The target is a Barstar family protein from bacteria, and the sequence shown may be one domain of a larger protein. The family is named for barstar, the natural inhibitor of the ribonuclease barnase.

Target sequence: MYVLPEGLARVPDFFRAIKSGLPLDPPLTGDRNWDALADSLWEGLNALEDGRIAIVWPQVHVGADAELATAVDVLDQVAGLLADPDATVGRPKVVHVILT

The site of interest is mostly helical and strongly acidic. Asp35, Asp39, Glu43, Asp73, Asp76 and Asp86 sit on helices, with Asp25 and Asp84 in nearby loops. Among them are greasier patches: Trp34, Trp42, Val74, Leu81 and Ala87.

The binder is a nanobody, which reaches its target mainly through three loops, CDR1, CDR2 and CDR3. Residues are numbered straight along each chain, not by an antibody scheme.

Starting binder: QVQLQESGGGLVQAGGSLRLSCAASGSILSKLANGWYRQAPGKEREFVAGISIYGSTEYADSVKGRFTISRDNDTVYLQMNSLKPEDTAVYYCAALVRTRFRDLSRVAYWGQGTQVTVSS

Predicted starting complex, target first:
Amino acid sequence: MYVLPEGLARVPDFFRAIKSGLPLDPPLTGDRNWDALADSLWEGLNALEDGRIAIVWPQVHVGADAELATAVDVLDQVAGLLADPDATVGRPKVVHVILT
Amino acid sequence: QVQLQESGGGLVQAGGSLRLSCAASGSILSKLANGWYRQAPGKEREFVAGISIYGSTEYADSVKGRFTISRDNDTVYLQMNSLKPEDTAVYYCAALVRTRFRDLSRVAYWGQGTQVTVSS
Repeated sequence: MYVLPEGLARVPDFFRAIKSGLPLDPPLTGDRNWDALADSLWEGLNALEDGRIAIVWPQVHVGADAELATAVDVLDQVAGLLADPDATVGRPKVVHVILT
Repeated sequence: QVQLQESGGGLVQAGGSLRLSCAASGSILSKLANGWYRQAPGKEREFVAGISIYGSTEYADSVKGRFTISRDNDTVYLQMNSLKPEDTAVYYCAALVRTRFRDLSRVAYWGQGTQVTVSS
């Protein structure tokens, strides 16, 4: 289970939290590159032995910052691709993105 | 069954241009990254260009500035400009799980290949 910090309010803070808290392969060298984030996070999560993964993001207030809505969308998309047999070539994972 | 079909190869003089196309069957283009690879006689297959499902691109140093990868709903393209004899190879379209384009073990599906020949 991976738990993001409470009160992330800005995209740079979100990227910093992801870089420090979630498995990324390869590590990210910049911020605000959503494609790079999605690809690195997918690879890092796919490499885990666990078949069931949870990402918890407490205190998300997407209405206050439209760019954080993109962050939520990216996490949901990565989770969907990890669960998709076609995208994983028959090796899907159960991945839950939980907003509290 | 996923299938990739290349087209647009042929013979061209040095300095010329070609545009390769790769048609995909199934729902492959919405789920997988795509790449172009090439293999010259007696050499190993090598990465040429890649594009993620979100549109980010990557190129081999030897083709950067001359080749452009792009895609639409059902087709991946490789625009090849300023072609050199060294670009002569069989070009393969590929679908990959993610963006590690230089790791050929990540290729889930290969096309049959199309010959590109650049004469001096």

Every structure and verdict here is a prediction model's opinion of the interface, not a lab measurement. For the starting binder, the model can't settle on a trustworthy placement. Each design below is compared with the current lead, which at the outset is that starting binder.

The first design makes two swaps in the binder, lysine 31 to asparagine in CDR1 and arginine 98 to phenylalanine in CDR3. Binder against the target: predicted to be about level with the current lead, which stays. Both swaps remove a positive charge, yet neither version has a reliable placement, so there are no contacts to explain the tie.

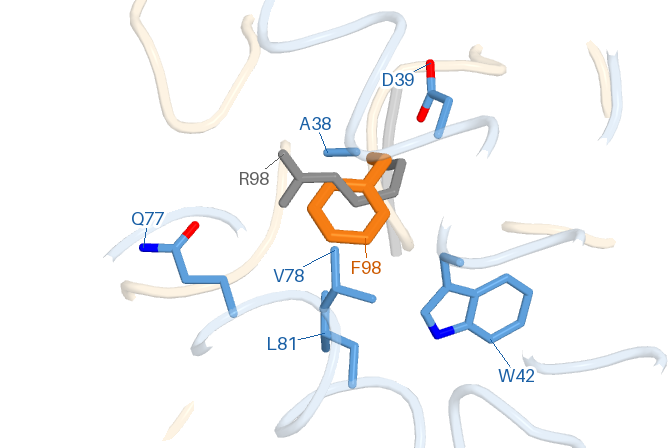
Close-up of arginine 98 to phenylalanine, old side chain gray, new one orange and target residues blue, including Asp39, Trp42 and Leu81. Throughout, dashed lines are the polar contacts of just the one model drawn; some don't hold up in repeat predictions, and the text doesn't count them.

Next come lysine 31 to arginine in CDR1, glycine 55 to aspartate in CDR2 and alanine 108 to glycine in CDR3. Together they are predicted to weaken binding, so the lead stays. The placement is still uncertain. One possible reason is that aspartate brings a negative charge towards an acidic surface, but the three swaps can't be separated.

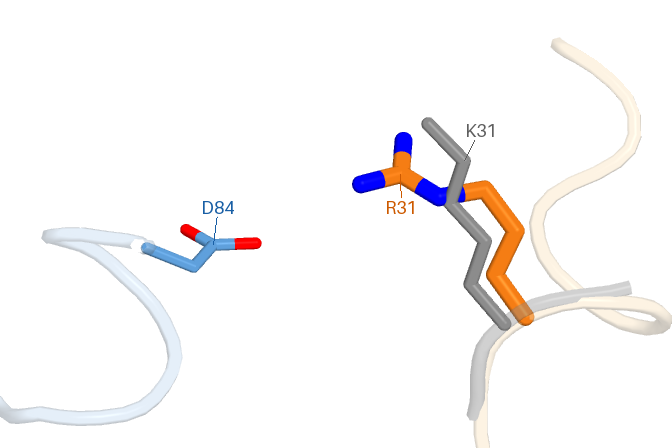
Close-up of lysine 31 to arginine, with the target's Asp84 drawn.

Lysine 31 to tyrosine and arginine 106 to tyrosine, in CDR1 and CDR3, vs. the current lead: predicted binding is roughly a tie, and the lead is kept. Two positive charges give way to two aromatic rings. With no dependable placement before or after, the contacts can't say whether anything was traded.

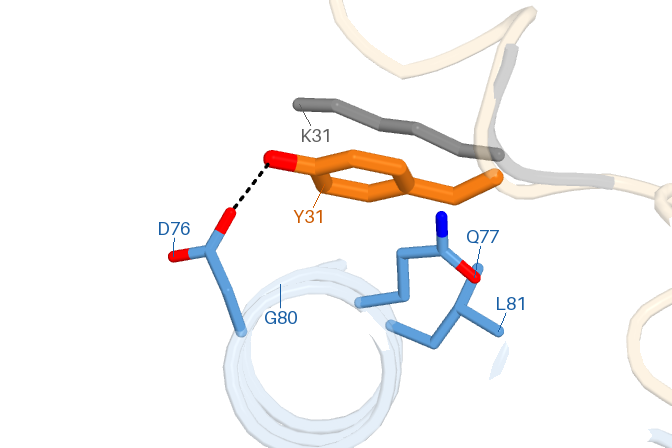
Close-up of lysine 31 to tyrosine, with the target's Asp76, Gln77, Gly80 and Leu81.

Engineered into the current lead, the tyrosine 54 to asparagine (CDR2) and arginine 98 to lysine (CDR3) swaps are predicted to loosen binding. The lead doesn't change. Position 98 keeps its positive charge, while position 54 loses an aromatic ring, which may be the costlier change. Without a firm placement, that's only a guess.

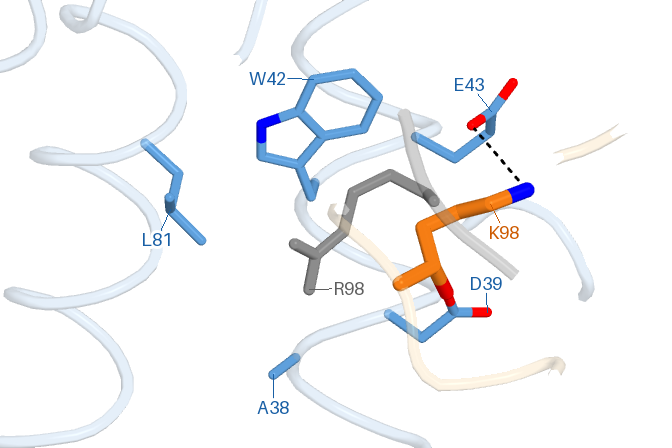
Close-up of arginine 98 to lysine, with the target's Asp39, Trp42, Glu43 and Leu81.

Now tyrosine 54 to leucine and glycine 55 to histidine in CDR2, plus arginine 98 to serine in CDR3. Binder against the target: no real change from the current lead is predicted, so it stays. The model remains unsure where the loops land, and the contacts offer no explanation.

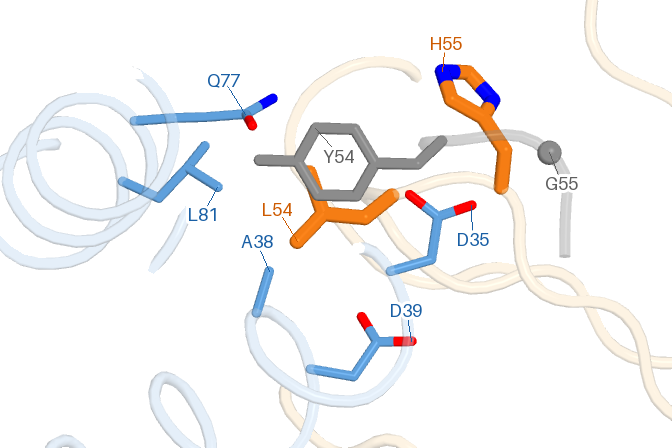
Close-up of tyrosine 54 to leucine and glycine 55 to histidine, with the target's Asp35, Asp39, Gln77 and Leu81.

Valine 97 to threonine and arginine 98 to tryptophan are neighbors in CDR3. The pair is predicted to have next to no effect on binding, and the lead holds. One swap adds polarity and the other a large aromatic ring, but neither gives the model a placement it trusts.

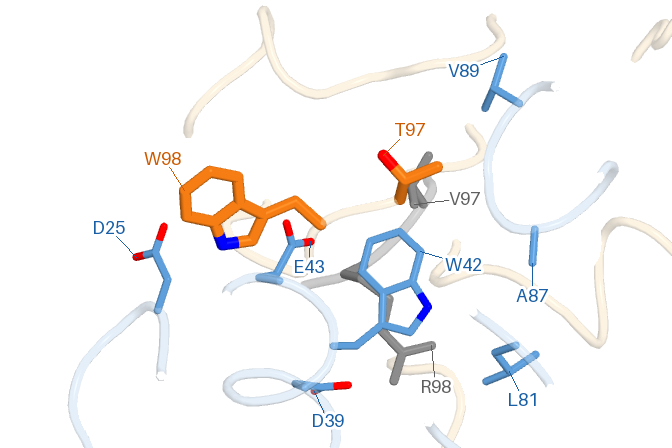
Close-up of arginine 98 to tryptophan and valine 97 to threonine, with the target's Asp39, Trp42, Glu43 and Leu81.

Serine 27 to histidine in CDR1 and tyrosine 54 to arginine in CDR2 vs. the current lead: about even in predicted binding, so the lead stays. Arginine might be expected to like an acidic surface, but any such benefit doesn't show. The placement is as unsettled as before.

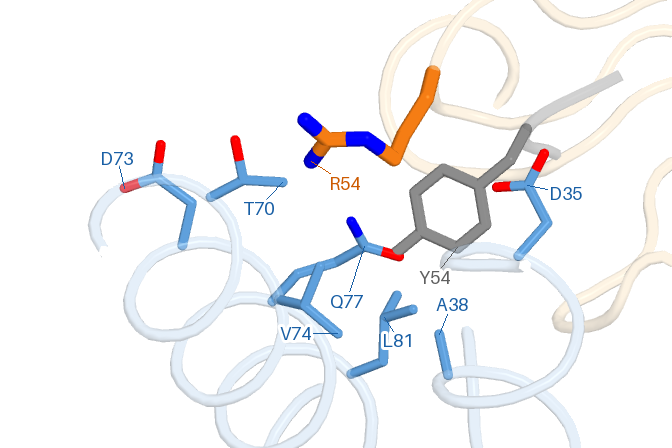
Close-up of tyrosine 54 to arginine, with the target's Asp35, Asp73, Val74 and Gln77.

Engineered into the current lead, the isoleucine 53 to leucine and serine 56 to glycine swaps, both in CDR2, are predicted to preserve binding. The lead is unchanged. Leucine is much like isoleucine in size and greasiness, which fits a tie, though no reliable contacts back that up.

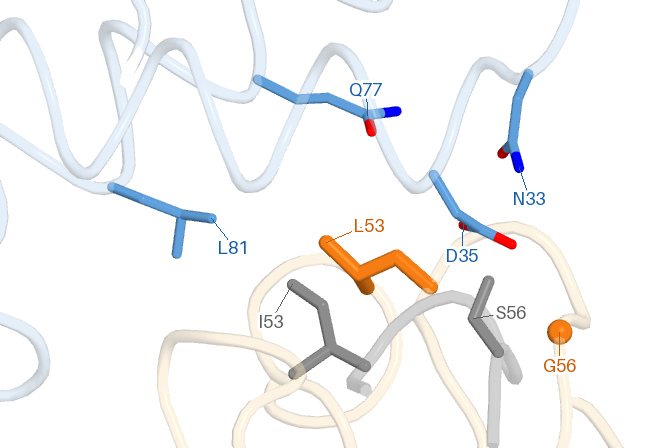
Close-up of serine 56 to glycine and isoleucine 53 to leucine, with the target's Asn33, Asp35, Gln77 and Leu81.

The next design has leucine 32 to glutamate in CDR1 and glycine 55 to asparagine in CDR2. Binder against the target: a predicted step down from the current lead, which is retained. There is still no trusted placement. Glutamate's negative charge is a plausible problem near so many acids, but asparagine could share the blame.

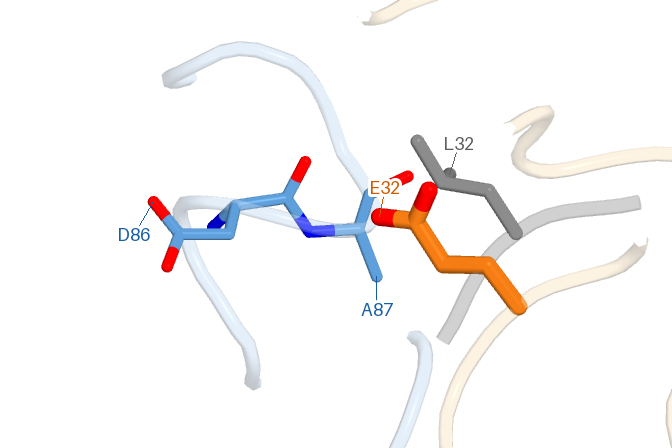
Close-up of leucine 32 to glutamate, with the target's Asp86 and Ala87.

Tyrosine 54 to leucine in CDR2, with arginine 98 to valine and arginine 100 to tyrosine in CDR3, is predicted to improve binding by a wide margin. This becomes the current lead. The model now commits to a placement: Leu54 lies against the target's Trp34 and Asp35, while Val98 and Tyr100 both rest on Asp39. The arginines had no dependable contacts to lose. Perhaps side chains that nestle against the surface matter more here than extra charge, but the three swaps arrive together.

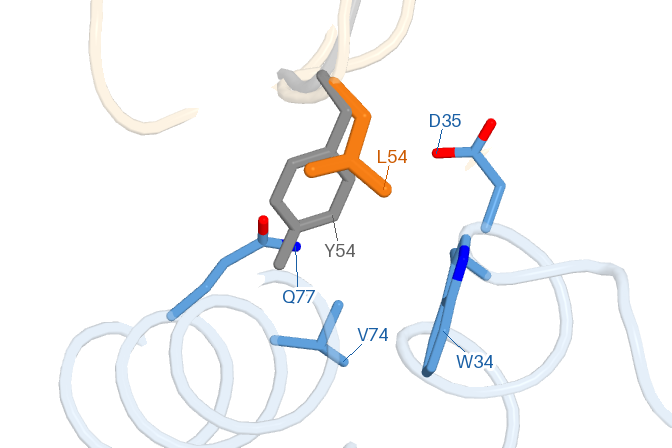
Close-up of tyrosine 54 to leucine, with the target's Trp34, Asp35, Val74 and Gln77.

Leucine 32 to histidine in CDR1 and threonine 99 to glutamine in CDR3 vs. the current lead: a large predicted advantage to the lead, which stays. Leu32 only grazes the target's Leu81 and Ala87. Thr99 does more, hydrogen-bonding to Asp39 through both its backbone and its side chain while sitting against it. With both swaps in, the confident placement disappears. Glutamine is longer than threonine and may not fit that spot, though histidine may contribute.

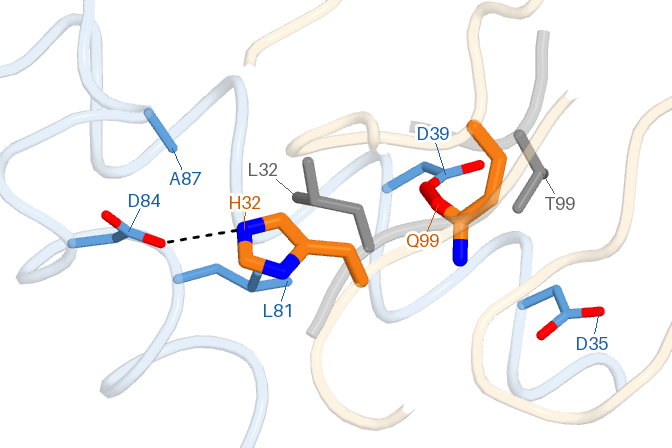
Close-up of threonine 99 to glutamine and leucine 32 to histidine, with the target's Asp35, Asp39, Leu81 and Ala87.

Engineered into the current lead, the isoleucine 53 to tryptophan (CDR2) and valine 97 to alanine (CDR3) swaps are predicted to leave binding about where it was, so the lead stays. Trp53 keeps isoleucine's contact with Gln77 and adds Val74. Ala97 keeps Trp42 but loses Ala87. Elsewhere, Lys31 gains a backbone hydrogen bond to Gln77 and Val98 reaches Trp42. The larger side chain at 53 and the smaller one at 97 may roughly cancel out.

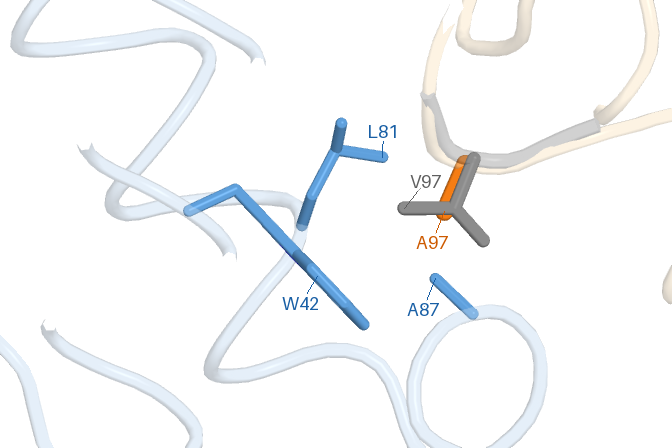
Close-up of valine 97 to alanine, with the target's Trp42, Leu81 and Ala87.

Two CDR2 swaps follow, serine 52 to glycine and leucine 54 to tyrosine. Binder against the target: a clear predicted improvement, and a new current lead. Ser52 gives up its hydrogen bond to Asp35, leaving Gly52 with only a glancing touch. Tyr54 keeps leucine's contacts with Trp34 and Asp35, adds Thr70 and Val74, and its side chain hydrogen-bonds to Asp73 and to the backbone of Asp73 and Val74. The backbones of residues 53 to 56 now all hydrogen-bond to Asp35. Tyrosine's mix of aromatic ring and polar hydroxyl probably suits this spot, though glycine 52 may be helping.

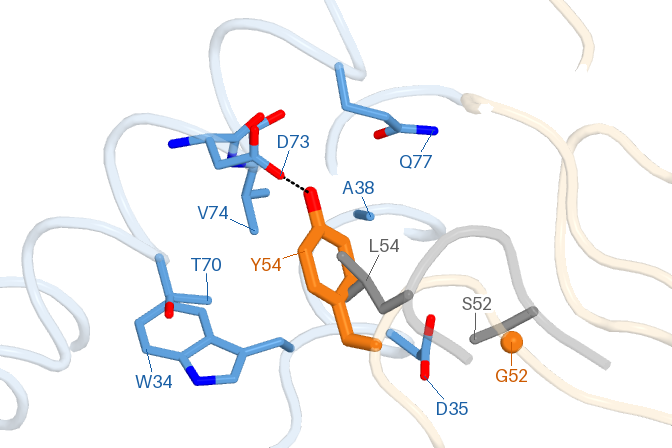
Close-up of leucine 54 to tyrosine and serine 52 to glycine, with the target's Trp34, Asp35, Asp73 and Val74.

Tyrosine 100 to lysine and arginine 106 to histidine, both in CDR3, are predicted to weaken binding severely. The lead stays. Tyr100 rests on Asp39 and Glu43, and Lys100 swaps that for a salt bridge with Glu43. Arg106 has its own salt bridge with Glu43, which His106 reduces to a hydrogen bond. Val97 picks up Leu81, but Ile28 loses Asp84 and Lys31 loses its packing against Gln77. The new charge at 100 apparently doesn't make up for the lost aromatic contact and the weaker partner at 106.

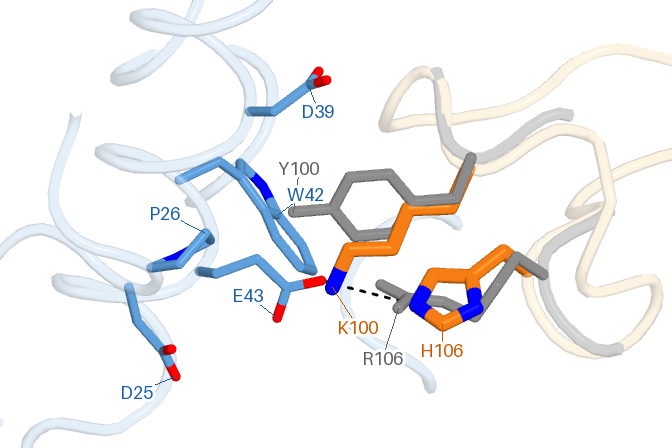
Close-up of tyrosine 100 to lysine and arginine 106 to histidine, with the target's Asp25, Asp39, Trp42 and Glu43.

Glycine 52 to isoleucine and glycine 55 to serine, in CDR2, vs. the current lead: the lead is far ahead in predicted binding and is kept. Gly52 just brushes Asp35, while Gly55 gives it a backbone hydrogen bond. With the swaps, the model loses its confident placement. Added bulk where the loop runs close to Asp35 is a likely cause, with isoleucine the larger addition.

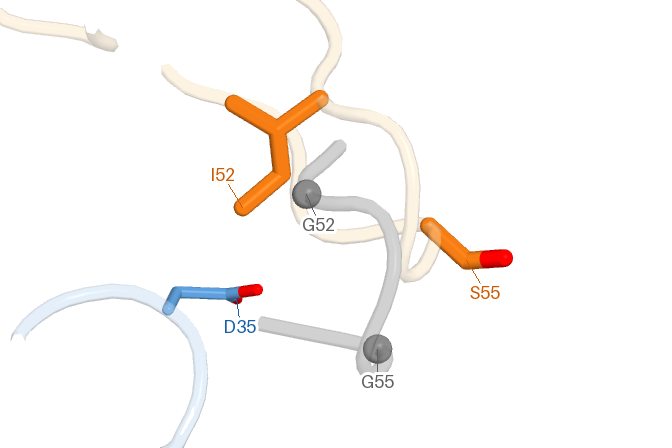
Close-up of glycine 52 to isoleucine and glycine 55 to serine, with the target's Asp35.

Engineered into the current lead, the tyrosine 54 to arginine (CDR2), valine 98 to lysine and arginine 106 to lysine (both CDR3) swaps are predicted to loosen binding drastically. The lead stays. Tyr54's broad set of contacts, Val98's hold on Asp39 and Arg106's salt bridge with Glu43 all vanish along with the confident placement. Positive charge alone seems a poor stand-in for tyrosine's ring and hydroxyl, though the three losses can't be untangled.

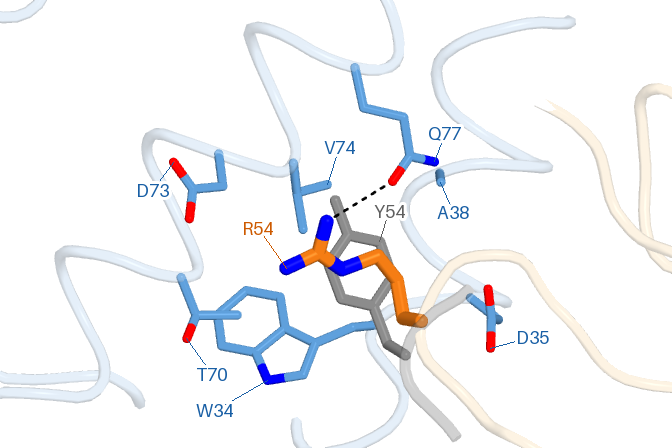
Close-up of tyrosine 54 to arginine, with the target's Trp34, Asp35, Asp73 and Val74.

Now lysine 31 to methionine in CDR1 and tyrosine 54 to leucine in CDR2. Binder against the target: a steep predicted drop from the current lead, which remains. Met31 still touches Gly80 and Leu81 but loses Gln77, including the backbone hydrogen bond. Leu54 keeps Trp34, Asp35 and Val74, yet loses Thr70 and every side-chain hydrogen bond to Asp73 and Val74. Leucine has no polar group to replace tyrosine's hydroxyl, which probably accounts for part of the drop.

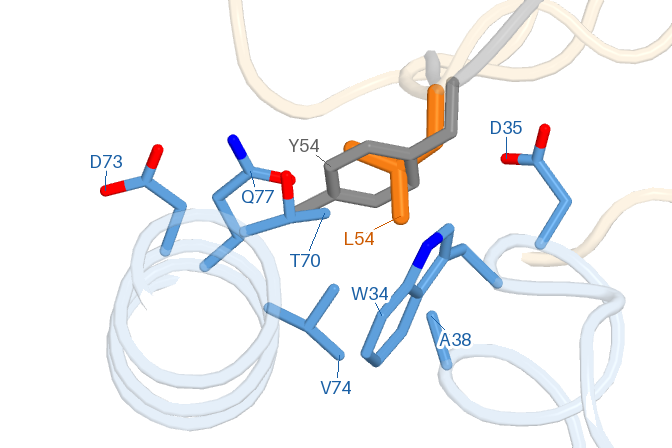
Close-up of tyrosine 54 to leucine, with the target's Trp34, Asp35, Thr70, Asp73 and Val74.

Tyrosine 54 to glycine in CDR2 and arginine 106 to histidine in CDR3 are predicted to weaken binding badly, so the lead is kept. Tyr54's contacts and Arg106's salt bridge with Glu43 both go, and no confident placement is left. Glycine has no side chain to fill tyrosine's place, which is probably a major loss, but histidine 106 could add to it.

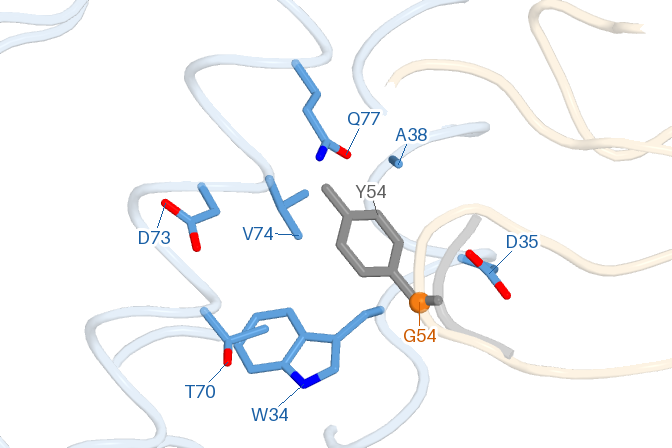
Close-up of tyrosine 54 to glycine, with the target's Trp34, Asp35, Asp73 and Val74.

Isoleucine 53 to valine in CDR2 and alanine 108 to leucine in CDR3 vs. the current lead: a large predicted advantage to the new design, which takes over as lead. Val53 keeps the backbone hydrogen bond to Asp35 but gives up isoleucine's contact with Gln77. Ala108 has no lasting contact with the target, whereas Leu108 settles against Asp86 and Ala87. The larger greasy side chain at 108 is the likelier source of the gain, though neither swap is tested alone.

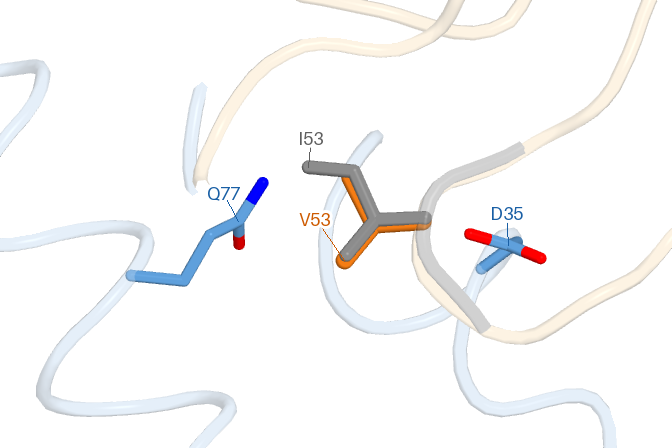
Close-up of isoleucine 53 to valine, with the target's Asp35 and Gln77.

That last design is the overall best, predicted to be far better than the starting binder and with a confidently modelled interface.

Final binder: QVQLQESGGGLVQAGGSLRLSCAASGSILSKLANGWYRQAPGKEREFVAGIGVYGSTEYADSVKGRFTISRDNDTVYLQMNSLKPEDTAVYYCAALVVTYFRDLSRVLYWGQGTQVTVSS

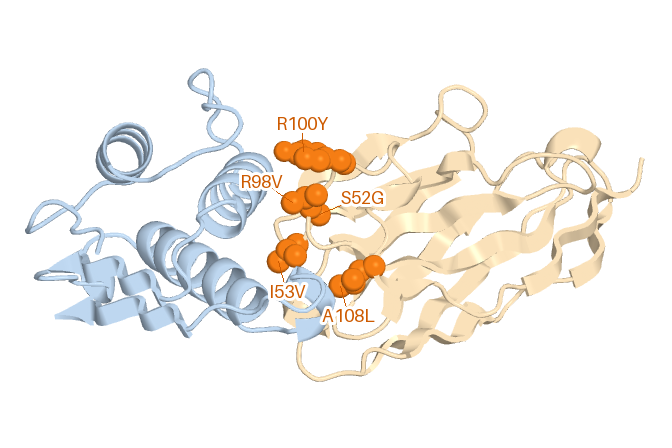
The whole final complex, target pale blue and binder pale orange, with side chains that differ from the start shown as orange spheres.

So what does this target want from a binder? The predictions favor tyrosine at 54, where an aromatic ring and a polar hydroxyl meet Trp34, Asp35, Thr70, Asp73 and Val74. Once the placement is confident, designs with leucine, arginine or glycine there all fall well behind, though always with a partner swap. Around it, keep CDR2 slim: glycine at 52 and 55 goes with backbone hydrogen bonds to Asp35, and no replacement tried at 55 gives a gain.

In CDR3, the predictions favor small, greasy valine at 98, threonine at 99 for Asp39, tyrosine at 100 against Asp39 and Glu43, and leucine at 108 over Asp86 and Ala87. Arginine at 106 pairs with Glu43, and designs that put histidine or lysine there lose ground, again in company. Valine at 97 touches Trp42 and Ala87 but tolerates alanine. In CDR1, Lys31 forms a salt bridge with Asp76 in the final model and also holds Gln77, so it looks worth keeping.

What to avoid is extra negative charge near these acids, bulk at position 52, and the assumption that an acidic surface simply wants more positive charge. The predictions favor a few well-placed charges, with greasy and aromatic side chains filling the space between them.